Q: The target is a bacterial Dabb family protein, with this sequence: MFIHNVYFWLAIGLDNEAIVAFEEGLESLCQSPPVKSGYYGTPADTHRDVVVNNYSYGMVLIFDDKAGQDAYQVGEVHQCFVAQHMSKWERVVVYDIQTQ

The starting minibinder is: SEEEEKEKAKLRPMIANLIKVIARRFGDEMEDEVKEFRKALKDNADDLEFLKALFKILMDILEDDIYV

Here is the predicted structure of the unmutated complex.
């Protein structure tokens, strides 16, 4: 499988309407073809030196293979998400995992 | 067609937002390009194929920022 992990740091001062729209956007990405399984959320209440918990939202998308991720990246749902919401984040970190 | 009008109506605000993001991230470095992109959007707002091409150009400029 191919697992796409994305962590967003949102800009300070976004109003509630902008946050709600962003969350709806993440939900749409999670449900979009060819995503096999998608999840999003906020940092869990875990605190250790190795835990990064200062991001705003994390998203995990699971694909059958890299071709699925490539199709997602050029897909209409993804392009609309970026064009509509990109102004809302200041930082993004991505970890792509190829399962053994 | 009604389908084409919906697509144009969707593309115009998305293009405007992408131009705003480019202006914010690149500042003076792309000041002239931002002016040209805004003019191009205004002058070609009814041309679906032009809007699609402009959208792709703006997304390509933001390449690393859009890998979500």
């Amino acid at each position: 499988m191919f697992i796409h992990n994305v962590y967003f740091w949102l800009a300070i001062g976004l109003d509630n309407e902008a946050i709600v729209a962003f969350e709806e956007g993440l939900e749409s990405l999670c449900q979009s073809p060819p995503v096999k399984s998608g999840y999003y959320g906020t940092p869990a209440d875990t605190h250790r030196d190795v835990v990064v918990n200062n991001y705003s939202y994390g998203m995990v998308l699971i694909f059958d293979d890299k071709a699925g991720q490539d199709a997602y990246q050029v897909g209409e749902v993804h392009q609309c998400f970026v064009a509509q919401h990109m102004s809302k984040w200041e930082r993004v970190v991505v970890y792509d995992i190829q399962t053994q | 067609s009604e389908e084409e009008e919906k697509e144009k109506a969707k593309l115009r605000p998305m293009i405007a937002n992408l131009i705003k993001v480019i202006a914010r991230r690149f500042g003076d470095e792309m000041e002239d390009e931002v002016k040209e992109f805004r003019k191009a959007l205004k002058d070609n707002a009814d041309d679906l194929e032009f809007l699609k091409a402009l959208f792709k150009i703006l997304m390509d400029i933001l390449e690393d920022d859009i890998y979500v």

A: Nothing here is measured in a lab, and both the structures and the effect of each swap come from a prediction model.

Q: The first step is L18F. The binder's L18, in helix 1, rests against the target's A83. What does a larger ring do?

A: It makes a poorer predicted binder, so the starting design remains the current lead. F18 reaches the target's V82 and M86 as well as A83, but the binder's M14, F55 and M59 lose contact with Q84, A83 and V82, respectively. The ring probably crowds its neighbours.

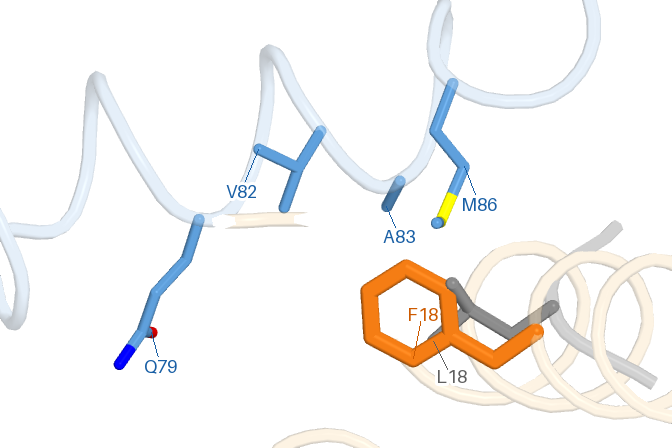
L18F beside the target's Q79, V82, A83 and M86, with the old side chain gray, the new one orange and target residues blue. In every panel, a dashed line is a polar contact in that particular model; only those that persist from model to model count as bonds in the text.

Q: What about A45P with I66Y, both in binder loops? A45 has no steady target contact, while I66 touches the target's V82 and M86 and hydrogen-bonds to H78 through its backbone.

A: The pair is predicted to be harmful and is dropped. P45 makes no steady contact either, and Y66 keeps V82 and M86 but loses the H78 bond. Tyrosine's bulk may displace the backbone, though the swaps' effects cannot be separated.

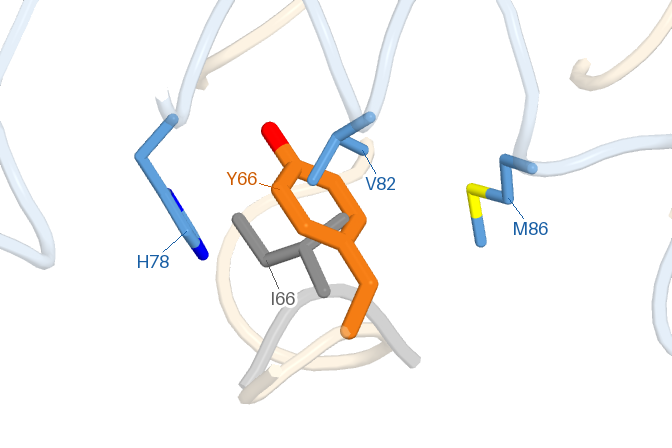
I66Y with the target's H78, V82 and M86.

Q: In helix 1, the binder's R25 just brushes the target's M86 and W89. How does R25Q fare?

A: It is predicted to be harmless, with no gain, so the current lead stays. Q25 only grazes M86, which suggests that the arginine's charge contributes little.

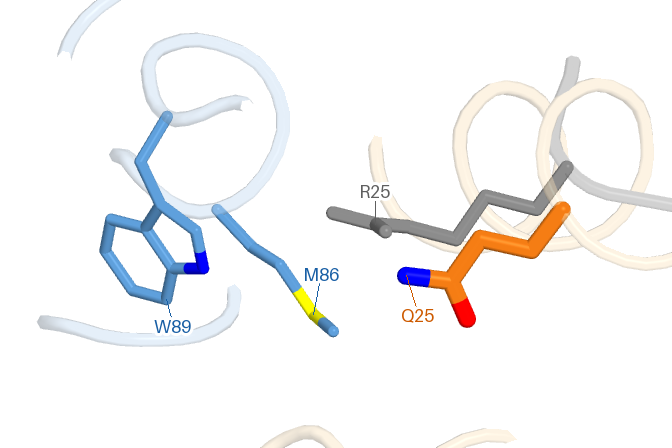
R25Q near the target's M86 and W89.

Q: The binder's M59, in helix 3, lies against the target's Q79 and V82. What happens with M59E?

A: Binding becomes far less likely, by the model, and the swap is discarded. The binder can no longer be placed with confidence. Burying a charge against valine, without a partner to replace the surrounding water, is probably costly.

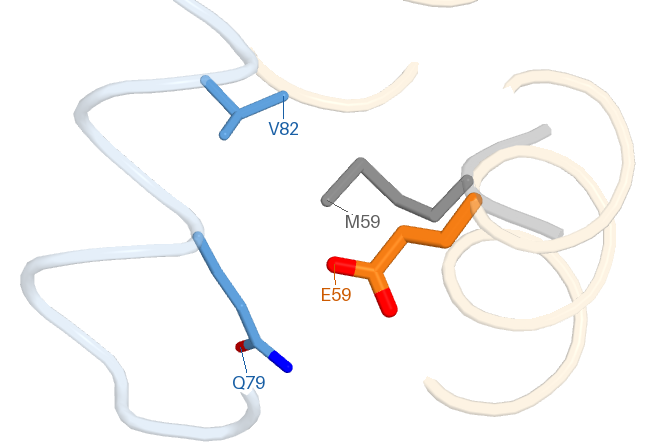
M59E with the target's Q79 and V82.

Q: Back in helix 1, the binder's M14 spans the target's C80, A83 and Q84. And M14N?

A: That is predicted to be damaging and is not kept. N14 touches only A83, and the binder's N17 loses its hydrogen bond to the A83 backbone. Methionine's long, nonpolar side chain seems to cover this stretch and help position N17.

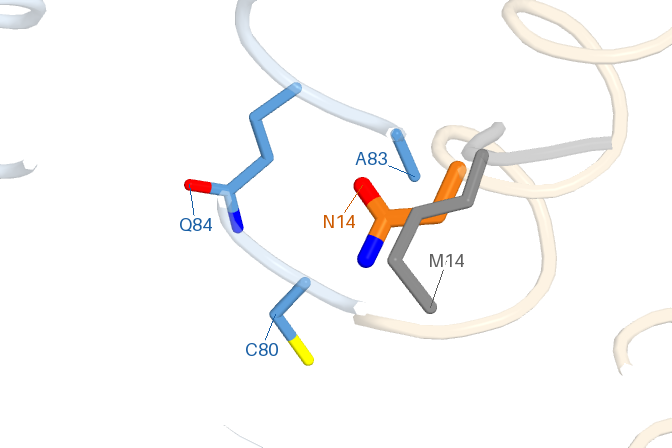
M14N beside the target's C80, A83 and Q84.

Q: This step combines V21Q and R24L in helix 1. The binder's V21 sits on the target's M86 and S87, and R24 hydrogen-bonds to the S87 backbone.

A: The result is a poorer predicted binder, leaving the current lead unchanged. Q21 keeps both contacts, but L24 has no steady one. The binder's R25 settles on M86, while M14 leaves Q84. The lost hydrogen bond is a plausible cause, although Q21 may share the blame.

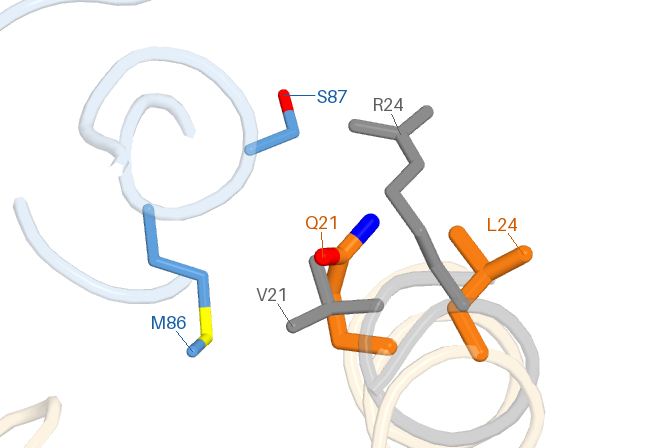
V21Q and R24L with the target's M86 and S87.

Q: The binder's N17, also in helix 1, hydrogen-bonds to the backbone of the target's A83. What does N17V do?

A: It is predicted to be very harmful and is rejected. The model finds no reliable arrangement for the complex. Valine's side chain cannot form hydrogen bonds, so an anchor is probably lost.

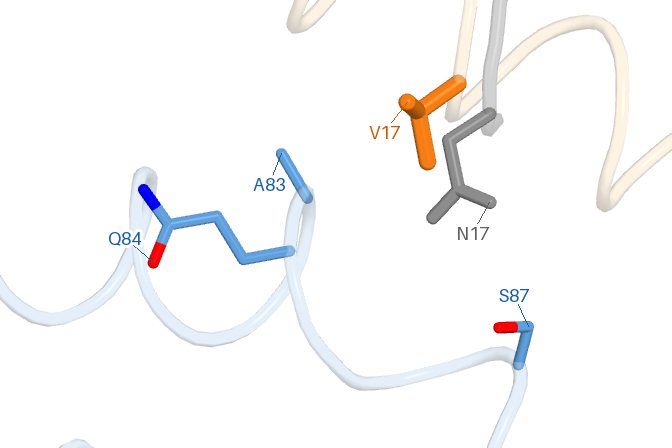
N17V near the target's A83, Q84 and S87.

Q: N17L replaces the same A83-bonded asparagine with something closer in shape. How does that compare?

A: It too is a much poorer predicted binder and is set aside. The binding position is again uncertain, suggesting that similar shape cannot substitute for the polar amide.

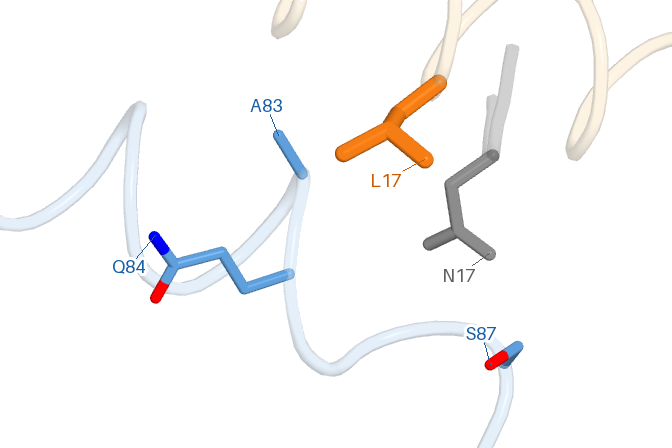
N17L near the target's A83, Q84 and S87.

Q: And N17D, which puts a carboxylate in place of the amide that bonds to A83?

A: This variant is less likely to bind, by the model, though the drop is smaller than with valine or leucine. N17 stays. Here too there is no dependable placement. Asparagine can donate a hydrogen bond to a backbone carbonyl and none of these replacements can, which may explain all three results.

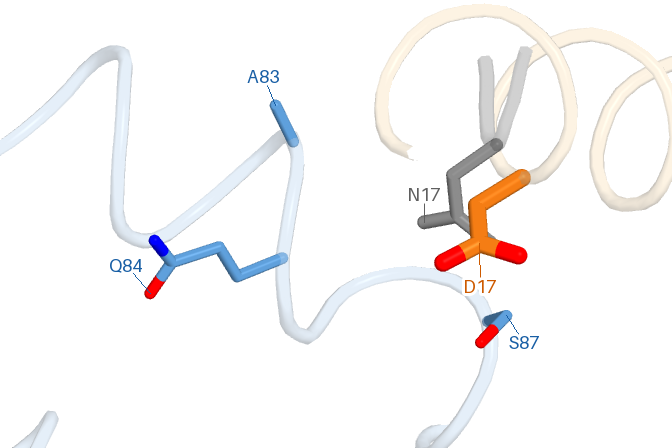
N17D near the target's A83, Q84 and S87.

Q: L18K returns to the binder leucine that rests on the target's A83. What is the verdict?

A: The swap is predicted to be severely damaging and is dropped. No trustworthy complex emerges. Lysine would bring a charge to a largely nonpolar patch, and together with L18F this suggests a need for a hydrophobic side chain of moderate size.

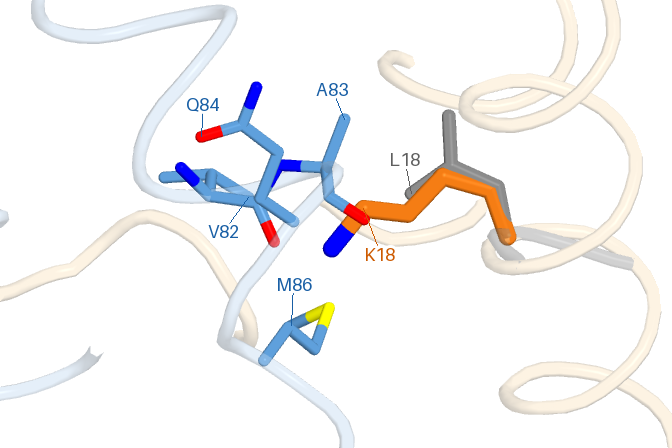
L18K laid onto the current lead's pose, with the target's V82, A83, Q84 and M86.

Q: Earlier in helix 1, the binder's K10 leans on the target's C80. What about K10V?

A: The model makes it less likely to bind, so K10 remains. V10 has no steady target contact, perhaps because it lacks the reach of lysine's long chain.

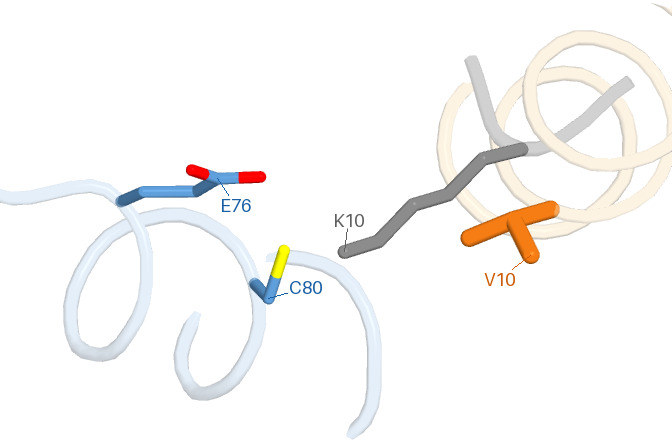
K10V with the target's E76 and C80.

Q: At the end of helix 3, the binder's D65 touches the target's M86. How does D65Y do?

A: It is a better predicted binder and becomes the current lead. Y65 still touches M86. Elsewhere in the binder, R24 now lies against S87, R25 against M86, and V68 gains a backbone hydrogen bond to H78. An aromatic ring probably suits methionine better than a carboxylate does.

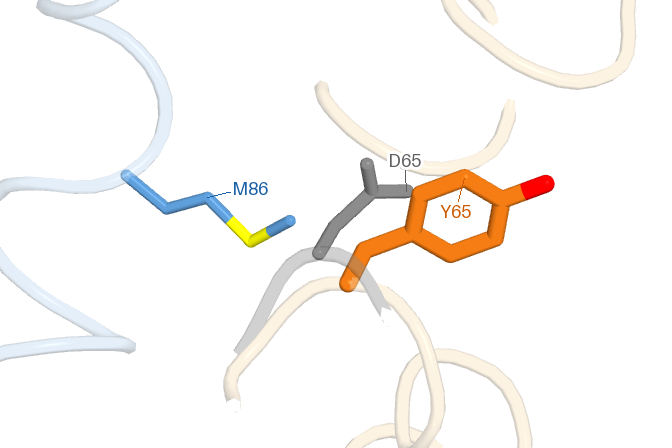
D65Y beside the target's M86.

Q: In this lead, the binder's R24 both rests on the target's S87 and bonds to its backbone. What does R24L do alone?

A: It is predicted to be harmful, and R24 is retained. L24 makes no steady contact, and the binder's R25 loses its hold on M86. Arginine's reach and hydrogen-bond donors appear to matter, which also fits the earlier paired swap.

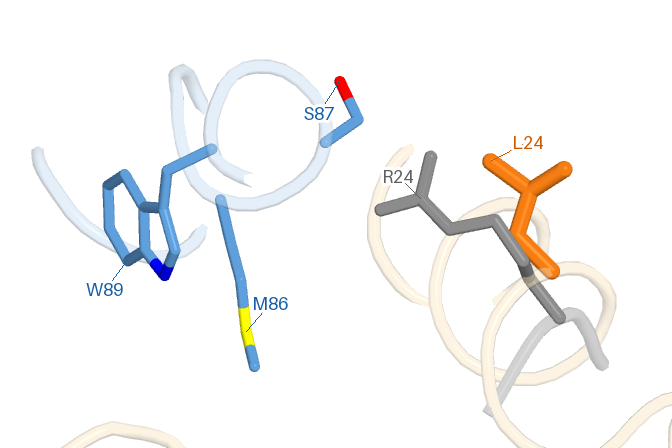
R24L with the target's M86, S87 and W89.

Q: The binder's loop residue I66 touches the target's V82 and M86, with its backbone bonded to H78. What happens with I66A?

A: The swap is predicted to be advantageous and joins D65Y in the current lead. A66 keeps V82 and the H78 bond but gives up M86, as does the binder's R25. Those losses do not explain a gain. A small side chain may let the tail settle more easily, consistent with the bond disappearing in the Y66 variant.

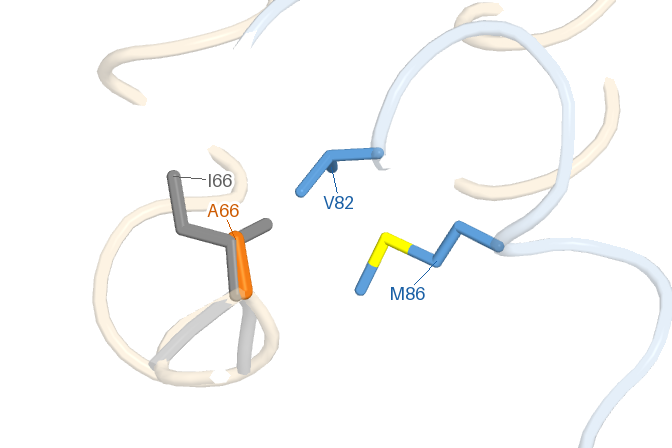
I66A with the target's V82 and M86.

Q: The binder's K8, in helix 1, has no steady contact with the target. And K8I?

A: It is predicted to be tolerated, without benefit, and is not carried forward. I8 makes no steady contact either, so its hydrophobic surface presumably has nothing to grip.

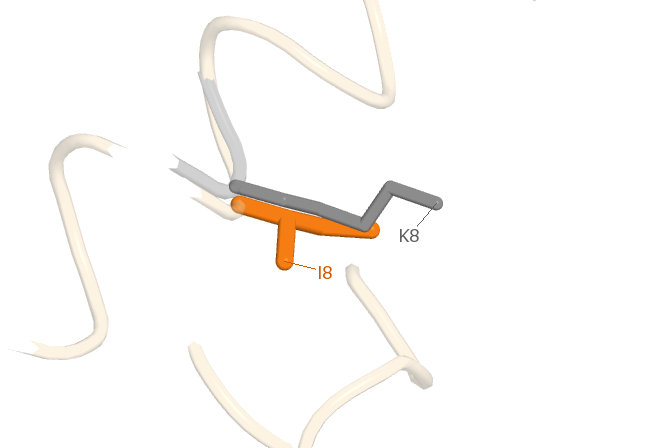
K8I, with no target residue close enough to be drawn.

Q: Now R25I comes with A45P. The binder's R25 lightly touches the target's M86 and W89, and A45 has no steady contact.

A: Together they are predicted to be helpful, and both enter the current lead. I25 just grazes M86 and P45 has no steady contact, so the contacts leave the gain unexplained. Isoleucine might suit the nonpolar surroundings, or proline might stiffen its loop, but neither can be credited alone.

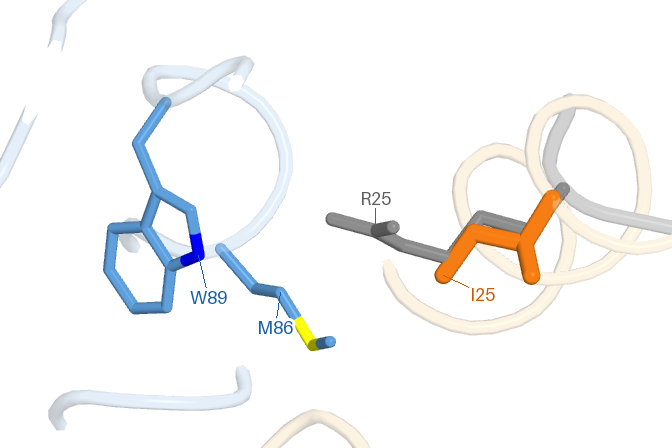
R25I near the target's M86 and W89.

Q: What about K20L with F37L? The binder's K20, in helix 1, skims the target's S87, while F37, in helix 2, makes no steady target contact.

A: The pair is predicted to be harmless but no improvement, so the current lead stands. Neither leucine holds a contact with the target, and both positions seem peripheral to the interface.

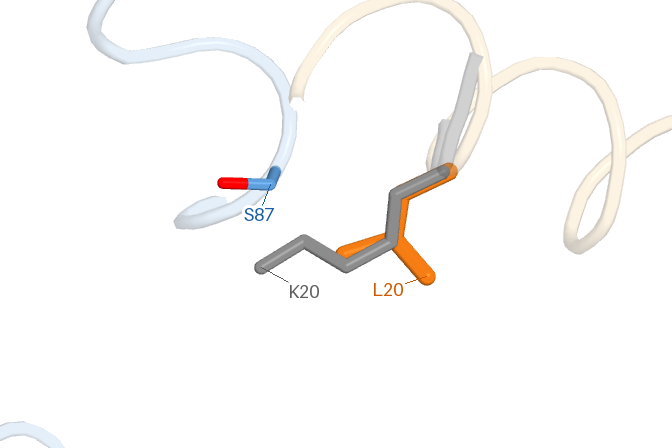
K20L near the target's S87.

Q: D32K reverses a charge in the binder's helix 2, where D32 has no steady target contact. Does it matter?

A: The variant is about as likely to bind, by the model, and is not adopted. K32 also stays off the target, probably too far away for its charge to count.

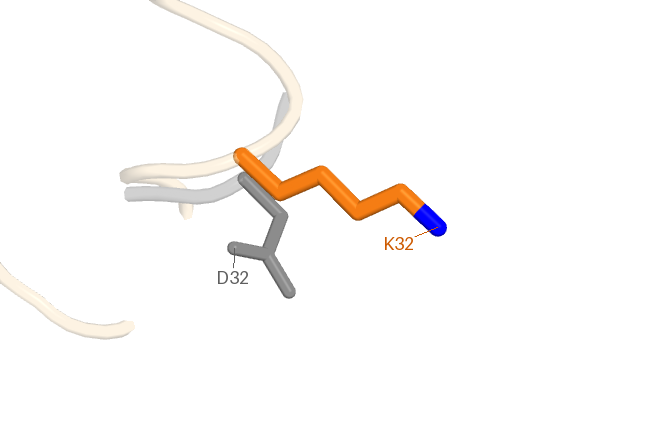
D32K, with no target residue close enough to be drawn.

Q: The binder's L62, in helix 3, presses against the target's M86. How does L62A fare?

A: It gives a poorer predicted binder, so L62 stays. A62 scarcely reaches M86, and the shorter side chain likely leaves a gap in the hydrophobic packing.

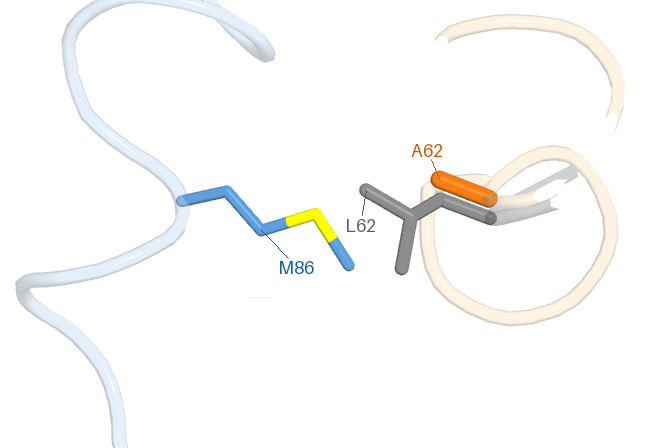
L62A beside the target's M86.

Q: Which design is best overall?

A: The one carrying R25I, A45P, D65Y and I66A. It is a far better predicted binder than the start, and the model is confident in its interface.

Its sequence is: SEEEEKEKAKLRPMIANLIKVIARIFGDEMEDEVKEFRKALKDNPDDLEFLKALFKILMDILEDYAYV

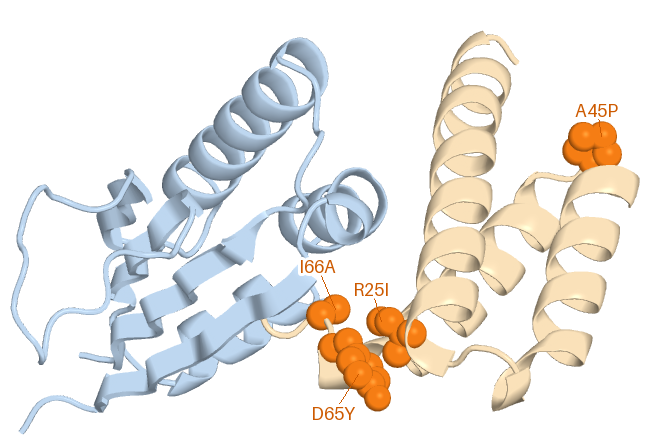
The whole final complex, with the target pale blue, the binder pale orange and side chains that differ from the start as orange spheres.

Q: What does this target want from a binder?

A: The predictions favor nonpolar cover for the target's helical stretch from Q79 to S87. The binder supplies M14 across C80, A83 and Q84, a medium-sized L18 on A83, M59 on Q79 and V82, and L62 on M86. V21 and F55 complete that surface, though neither is tested alone.

They also favor hydrogen-bond donors aimed at the target's backbone. In the best design, the binder's N17 bonds to the A83 backbone and to S87, while R24 bonds to the backbone of M86 and S87.

Near the binder's tail, the model prefers tyrosine to aspartate at 65, although Y65 shows no steady contact in the final complex, and a small residue at 66, whose backbone bonds to the target's H78. The binder's Y67 hydrogen-bonds to Q69 and D96 and lies against H4, Q73 and V94. Its V68 nestles among V6, F8, F81, W89 and V92, with backbone bonds to H4, Y72, Q73 and H78. These two residues look central, but no swap tests them.

The predictions argue most strongly against a charge at binder positions 18 or 59 and a nonpolar residue at 17. They also disfavor aspartate at 17, a bulky ring at 18, and shorter side chains at 10, 14, 24 or 62.